Target, a DUF4262 domain-containing protein from Pseudonocardiaceae: MCRHCDHPDAREDHERFLREQIKDNGWVVVGIDGDRLYPPWAYTVGLTELGRPELVVTGMDAPQSVLLLNSVAAHFVHAEPSRPGEQVRLRDGPLIEFVELEQPSAHLFKAWEFYEHELRALQIVHADERGRWPWNPAFRGGRGGQPVLGMRAD

Starting minibinder, 93 residues: PRRDRRVILIIRLDGDGTITFTDEDGRVLGSYRVDLEPQREALARAPDDLRSQVEALRAAIEEQVPGISDSDLTDAAKFLLTIFTLAEYSEGQ

Here is the predicted structure of the unmutated complex.
Amino acid sequence: MCRHCDHPDAREDHERFLREQIKDNGWVVVGIDGDRLYPPWAYTVGLTELGRPELVVTGMDAPQSVLLLNSVAAHFVHAEPSRPGEQVRLRDGPLIEFVELEQPSAHLFKAWEFYEHELRALQIVHADERGRWPWNPAFRGGRGGQPVLGMRAD
Amino acid sequence: PRRDRRVILIIRLDGDGTITFTDEDGRVLGSYRVDLEPQREALARAPDDLRSQVEALRAAIEEQVPGISDSDLTDAAKFLLTIFTLAEYSEGQ
Repeated sequence: MCRHCDHPDAREDHERFLREQIKDNGWVVVGIDGDRLYPPWAYTVGLTELGRPELVVTGMDAPQSVLLLNSVAAHFVHAEPSRPGEQVRLRDGPLIEFVELEQPSAHLFKAWEFYEHELRALQIVHADERGRWPWNPAFRGGRGGQPVLGMRAD
Repeated sequence: PRRDRRVILIIRLDGDGTITFTDEDGRVLGSYRVDLEPQREALARAPDDLRSQVEALRAAIEEQVPGISDSDLTDAAKFLLTIFTLAEYSEGQ
């Protein structure tokens, strides 16, 4: 796999693969595994081409993040996108609030490769099992772990 | 071709400084070990804009991993920039 990155075939690198996946599926998800020092996060690439902001989740493991991102992305594509500050109770998921990212290019680096200054992103901020939000000091019993990458809307 | 989850790339930084790229099937696409302290120092000295920060990290990584492809070098640099940014958010809570 990686040995081909330095060959003529490397010109068909992940960028070409990404473009094909976006064309076939509408968007794709890039995941970042977490560590004890770094929370996990994931984001979409491709919603920008459909006139929608990209979506980001932090502090949620990859399998759950993929399910959440795909569910909200499908809604954004087929209906009016949610606005910053809007809270939504997902049928089989957590209560969420949308927060617009201040510097999407700093966090969605694969999306930035494609969209640059056109890139807009909303973070799907989720409440914990007790209904507390990351801006509440008691979130996850005080353990935190969901960085909020922008300012809450009023 | 099968596209089950639309997950196409997983990136991980291990505690020993190893950055690993895997595909959706868990296959390793690349694996590179870097000392993180020179990376933090390079970032701290860079001008406060994303392009300069990515370029500083690219240079610092390339010194430690000669022969890394340009594509992987860029991805690693951007990934480290994001990790360092997210670590600050986590500690600032």

The site spanned a target strand and the helices and loops nearby. In the starting design, the backbone of binder residues 6 to 11 paired with target V29, G31 and D33, while binder helix 3 lay across target Y38, W41, H107 and F109. All structures and binding outcomes here were computed, not measured. Each candidate was built on the template, meaning the best design up to that point, and compared with it.

The first candidate combined R3T and D75N. Binder R3, in the N-terminal loop, had rested against target N25. D75, in helix 3, had formed a salt bridge with target K110 while sitting near the like-charged E113. The predicted effect on binding was a reduction, and the template stayed. No reliable pose emerged, so new contacts could not be read. Neutralizing D75 may have cost more at K110 than it relieved at E113, but R3T could also have been responsible.

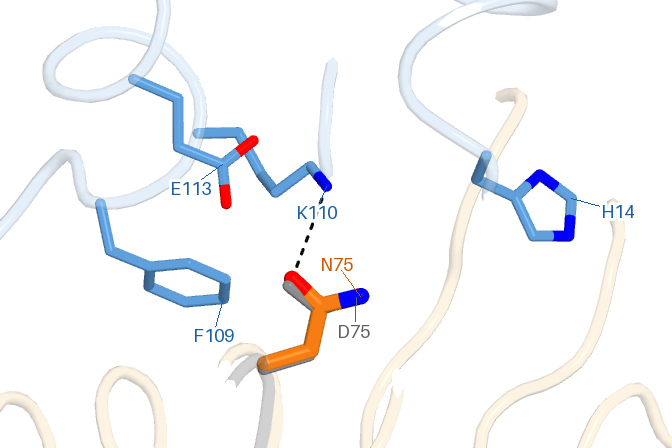
Binder swap D75N near target H14, K110 and E113, with the old side chain gray, the new one orange and target residues blue. Throughout, dashed lines are the polar contacts of just the one model drawn; the text counts only contacts that most of the models share.

Y89I changed a helix 3 tyrosine that had leaned on target L149. With isoleucine swapped in, the design ended up a stronger predicted binder and became the template. I89 lay against target P147, and binder R6 gained a hydrogen bond to the backbone of target W27, although binder T82 lost touch with H107. A compact aliphatic side chain may have suited this nonpolar target loop better than a large phenol ring.

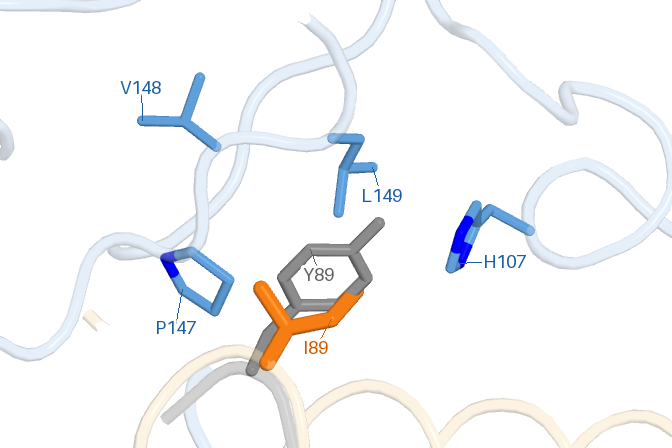
Y89I beside target P147, V148 and L149.

L50Q altered helix 2, where the leucine had sat against target S105 and A106. When introduced, it impaired predicted binding, and it was dropped. Q50 hydrogen-bonded to both the side chain and backbone of target S105. Binder S71 and T82 picked up contacts, while R6 lost its bond to target W27. The new hydrogen bonds probably did not repay the cost of stripping water from an amide and giving up nonpolar contact.

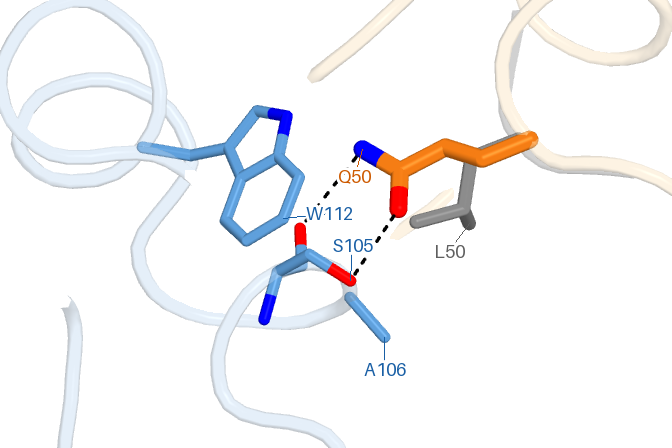
L50Q with target S105, A106 and W112.

R6K came with R12Q. Binder R6, in the loop before strand 1, had lain along target N25 and W27 and hydrogen-bonded to both backbones. R12, in strand 1, had touched target D33. Predicted affinity was greatly diminished, and neither swap was kept. K6 only grazed target V29, and Q12 only grazed D33 and Y38. New salt bridges from binder D72 and D75 to target R11 did not compensate. Lysine lacks arginine's flat group of hydrogen-bond donors, and glutamine offers D33 no opposite charge, so either swap could have hurt.

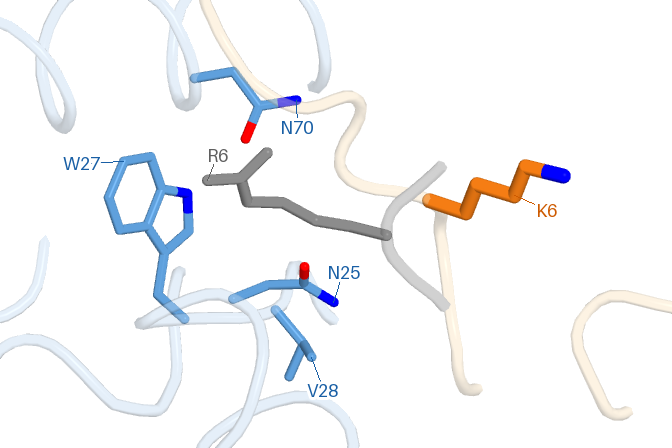
R6K among target N25, W27, V28 and N70.

I83A and A87R were both in helix 3. I83 had contacted target Y38 and W41, whereas A87 had no consistent partner. The pair was predicted to favor complex formation and entered the template. A83 still met W41, and R87 stretched along target L37 and Y38. Binder L36 and F84 also reached Y38, and S90 reached P147, though binder L13 lost a backbone hydrogen bond to Y38. Less bulk at 83 and more reach at 87 may have let the binder settle around the tyrosine, but their shares could not be separated.

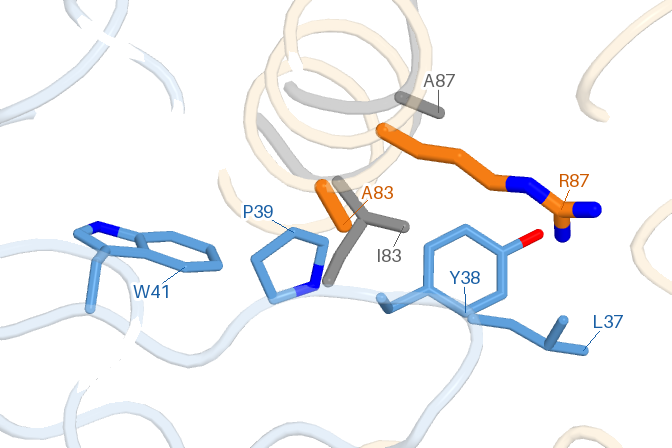
I83A and A87R with target L37, Y38, P39 and W41.

T82A trimmed a helix 3 threonine that had touched target W41 and H107 and hydrogen-bonded to the backbone of A106. This variant behaved as an improved binder in the prediction and was carried forward. A82 nestled against target W41 and F109. Binder L50 gained contact with target W112, T85 with H107 and I89 with L149, while I11 lost I32. Alanine is small and favors helices, and a closer fit against the aromatic rings plausibly outweighed the lost hydrogen bond.

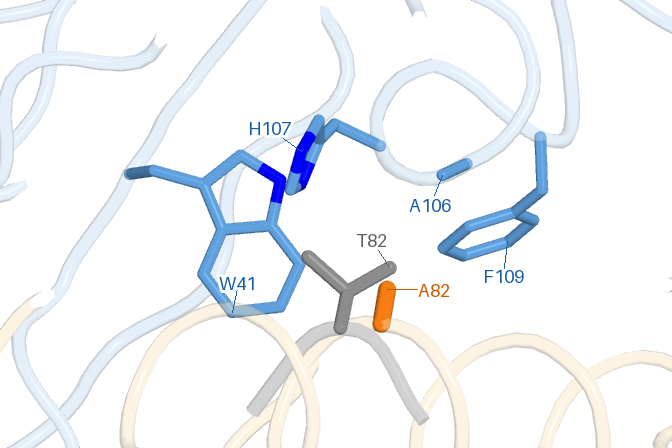
T82A among target W41, A106, H107 and F109.

R6Y was paired with Q93V. Binder R6 had contacted target N25 and W27, bonded to the N25 backbone and paired its own backbone with V29. The C-terminal Q93 had hydrogen-bonded to the backbone of target V148. The computed effect on binding was a large reduction, so the template stood. Y6 kept only the backbone pairing, and V93 just brushed target P134. Like lysine, tyrosine failed to reproduce arginine's contacts, but the bond lost at 93 may also have counted.

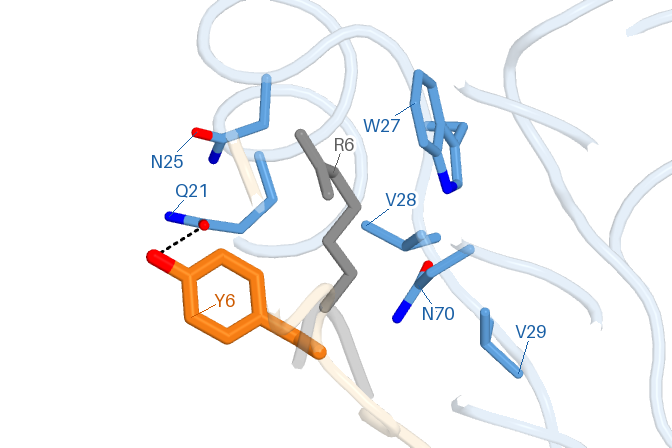
R6Y near target N25, W27, V28 and V29.

R12P replaced the strand 1 arginine, which in this template lay against target D33 and formed a salt bridge with it. Swapping in proline gave a weaker predicted binder, which was set aside. P12 had no lasting target contact, binder A82 shifted from target F109 to H107, and I89 left L149. Proline removes both the charge and a backbone NH, so it probably sacrificed the attraction to D33 and strained the strand as well.

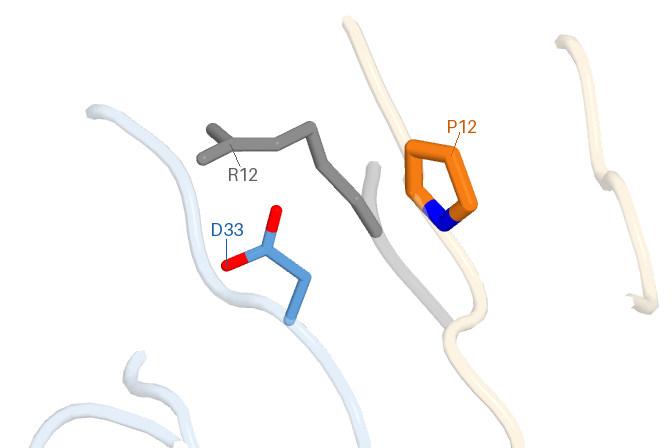
R12P opposite target D33.

R40I and F79W were made together. Binder R40, in helix 1, had hydrogen-bonded to target Y38, and F79, in helix 3, had fitted against target I32, W41 and F109. Once introduced, they severely impaired modelled binding and were discarded. I40 found no stable partner, and W79 kept I32 and F109 but lost W41. The contacts of binder L50 with target W112, A82 with F109 and I89 with L149 also disappeared. The larger indole may have propped the helix away, though the missing bond to Y38 was another possible cause.

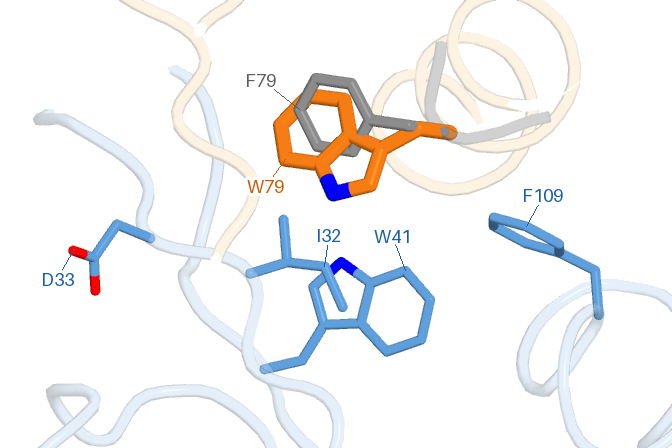
F79W among target I32, W41 and F109.

The next candidate carried R12M and A82L. Binder R12 had been salt-bridged to target D33, and A82 had sat against W41 and F109. Affinity was predicted to fall far below the template's, and both swaps were rejected. The complex had no trustworthy pose. Leucine may have crowded a space that had favored alanine over threonine, and methionine cannot form a salt bridge, but neither explanation was tested alone.

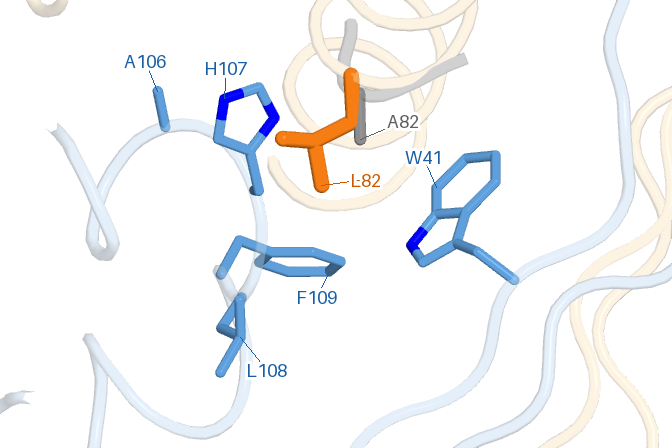
A82L with target W41, A106, H107 and F109.

L9H changed a strand 1 residue whose only target contact had been a backbone hydrogen bond with G31. It was predicted to strongly disfavor complex formation and was not retained. H9 preserved that bond and added contact with target V30, while binder I11 regained I32. These contacts did not explain the drop. Possibly the polar ring was poorly accommodated where leucine had supported the strand.

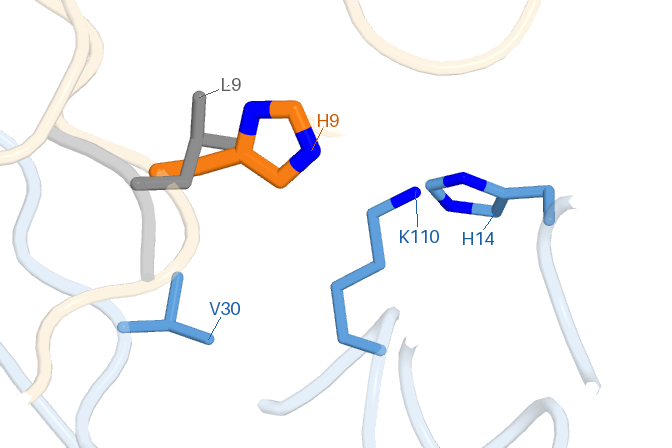
L9H near target H14, V30 and K110.

L13H, farther along strand 1, replaced a leucine that had rested on target Y38. The variant behaved as roughly equivalent to the template in the prediction and was not adopted. H13 hydrogen-bonded to target D35, and binder R6, V7 and I11 gained contacts. Meanwhile binder R40 and R87 lost interactions with Y38, and A82 with F109. The gains and losses apparently balanced.

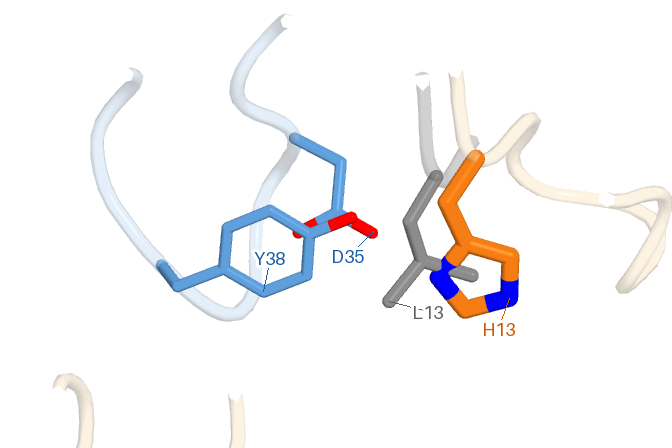
L13H with target D35 and Y38.

E55I changed a helix 2 glutamate that had made no regular contact with the target. Its predicted effect on binding was about neutral, and the template kept E55. The isoleucine found no partner either, which suggested that added hydrophobicity offered little where nothing was being buried.

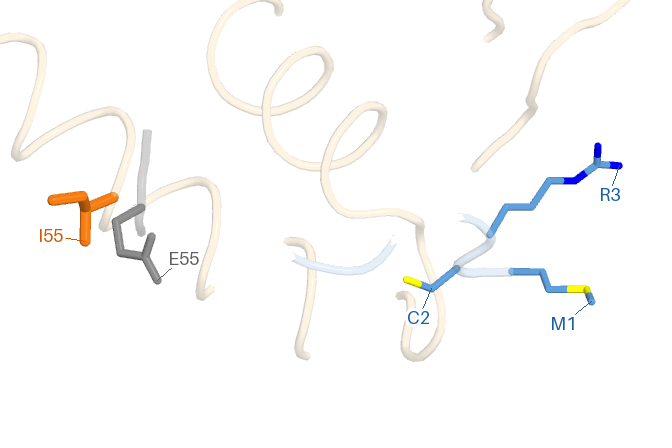
E55I with target M1, C2 and R3.

R3L was combined with T22S. In this template, neither binder R3 in the N-terminal loop nor T22 in strand 2 touched the target consistently. With both swapped in, the design ended up a stronger predicted binder and became the new template. L3 and S22 also lacked persistent contacts, so the interface gave no explanation for the gain, and neither swap could be credited alone.

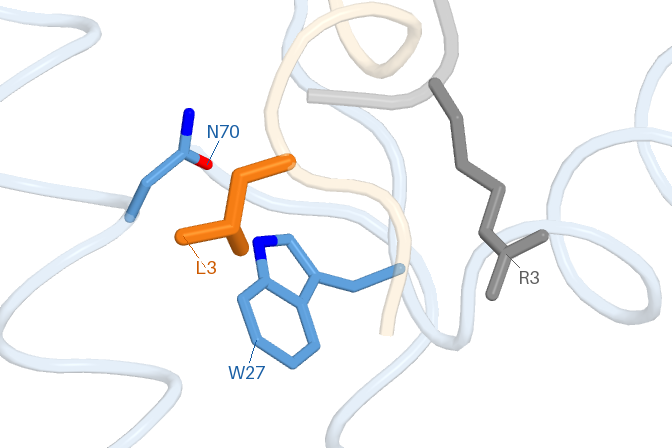
R3L near target W27 and N70, with the old binder laid onto the new pose.

R87K came with Q93M. Binder R87 had lain along target L37 and Y38 and hydrogen-bonded to Y38, while Q93 had bonded to the V148 backbone. Together the swaps impaired predicted binding and were left out. K87 still touched Y38 but bonded to the L37 backbone instead. M93 settled against target P134 and P147, and binder I89 also reached P147. The added nonpolar contact seemingly did not replace the two original hydrogen bonds, though which loss mattered was unresolved.

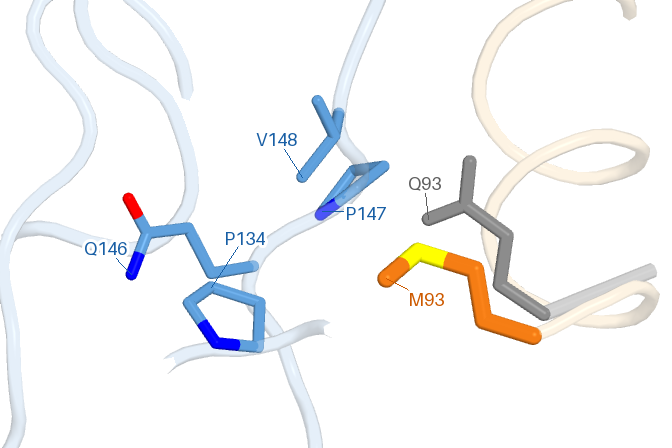
Q93M beside target P134, P147 and V148.

R12V was paired with K78R. Binder R12 had touched target D33. K78, in helix 3, had lain across target F109 and W112 and formed a salt bridge with E113, close to the like-charged target R11. Predicted affinity was diminished, and the template remained. V12 still touched D33, and R78 kept F109 and the salt bridge but lost W112. Either the missing charge beside D33 or a poorer fit of arginine against the tryptophan could have been the cause.

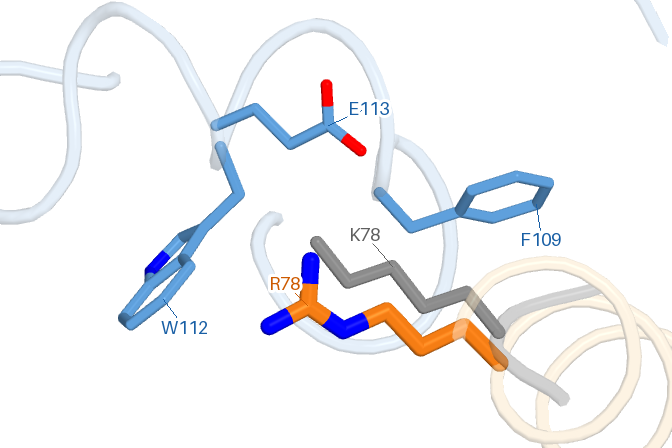
K78R with target F109, W112 and E113.

The best design carried R3L, T22S, T82A, I83A, A87R and Y89I. It was predicted to bind far better than the starting design, with a confidently modelled interface.

Final sequence: PRLDRRVILIIRLDGDGTITFSDEDGRVLGSYRVDLEPQREALARAPDDLRSQVEALRAAIEEQVPGISDSDLTDAAKFLLAAFTLREISEGQ

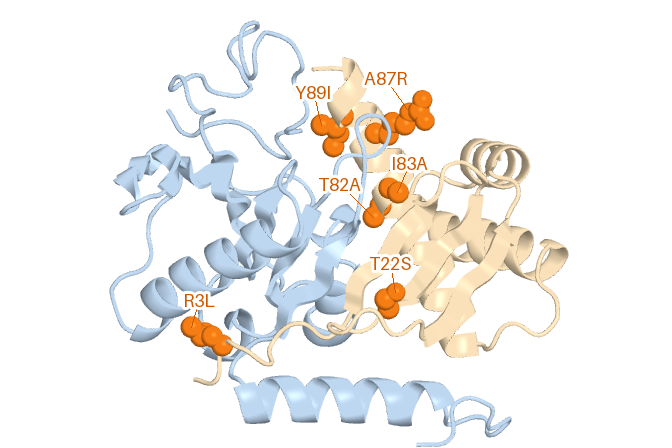
The whole final complex, with the target pale blue, the binder pale orange and side chains that differ from the start as orange spheres.

For this target, the predictions favored a binder that paired its backbone at positions 6 to 11 with target V29, G31 and D33. Leucine was preferred to histidine at 9. The best designs also kept R6 against target N25 and W27 and R12 beside D33, although only position 12 was ever changed alone.

On helix 3, the favored arrangement placed F79 and small alanines at 82 and 83 against target W41 and its neighbors, with L86 alongside and a compact aliphatic residue at 89 near P147 and L149. Binder R40 and R87 hydrogen-bonded to target Y38, and Q93 to the V148 backbone. D75 and K78 matched the charges of target K110 and E113. Support for most of these came from paired swaps or contacts alone, and was firmest for A82 and I89. On helix 2, nonpolar L50 was preferred to glutamine against target S105 and A106.

The predictions argued against proline at 12 and polar replacements at 9 and 50. More tentatively, they disfavored extra bulk at 79 or 82, loss of charge at 12 or 75, and treating lysine and arginine as interchangeable at 6, 78 or 87.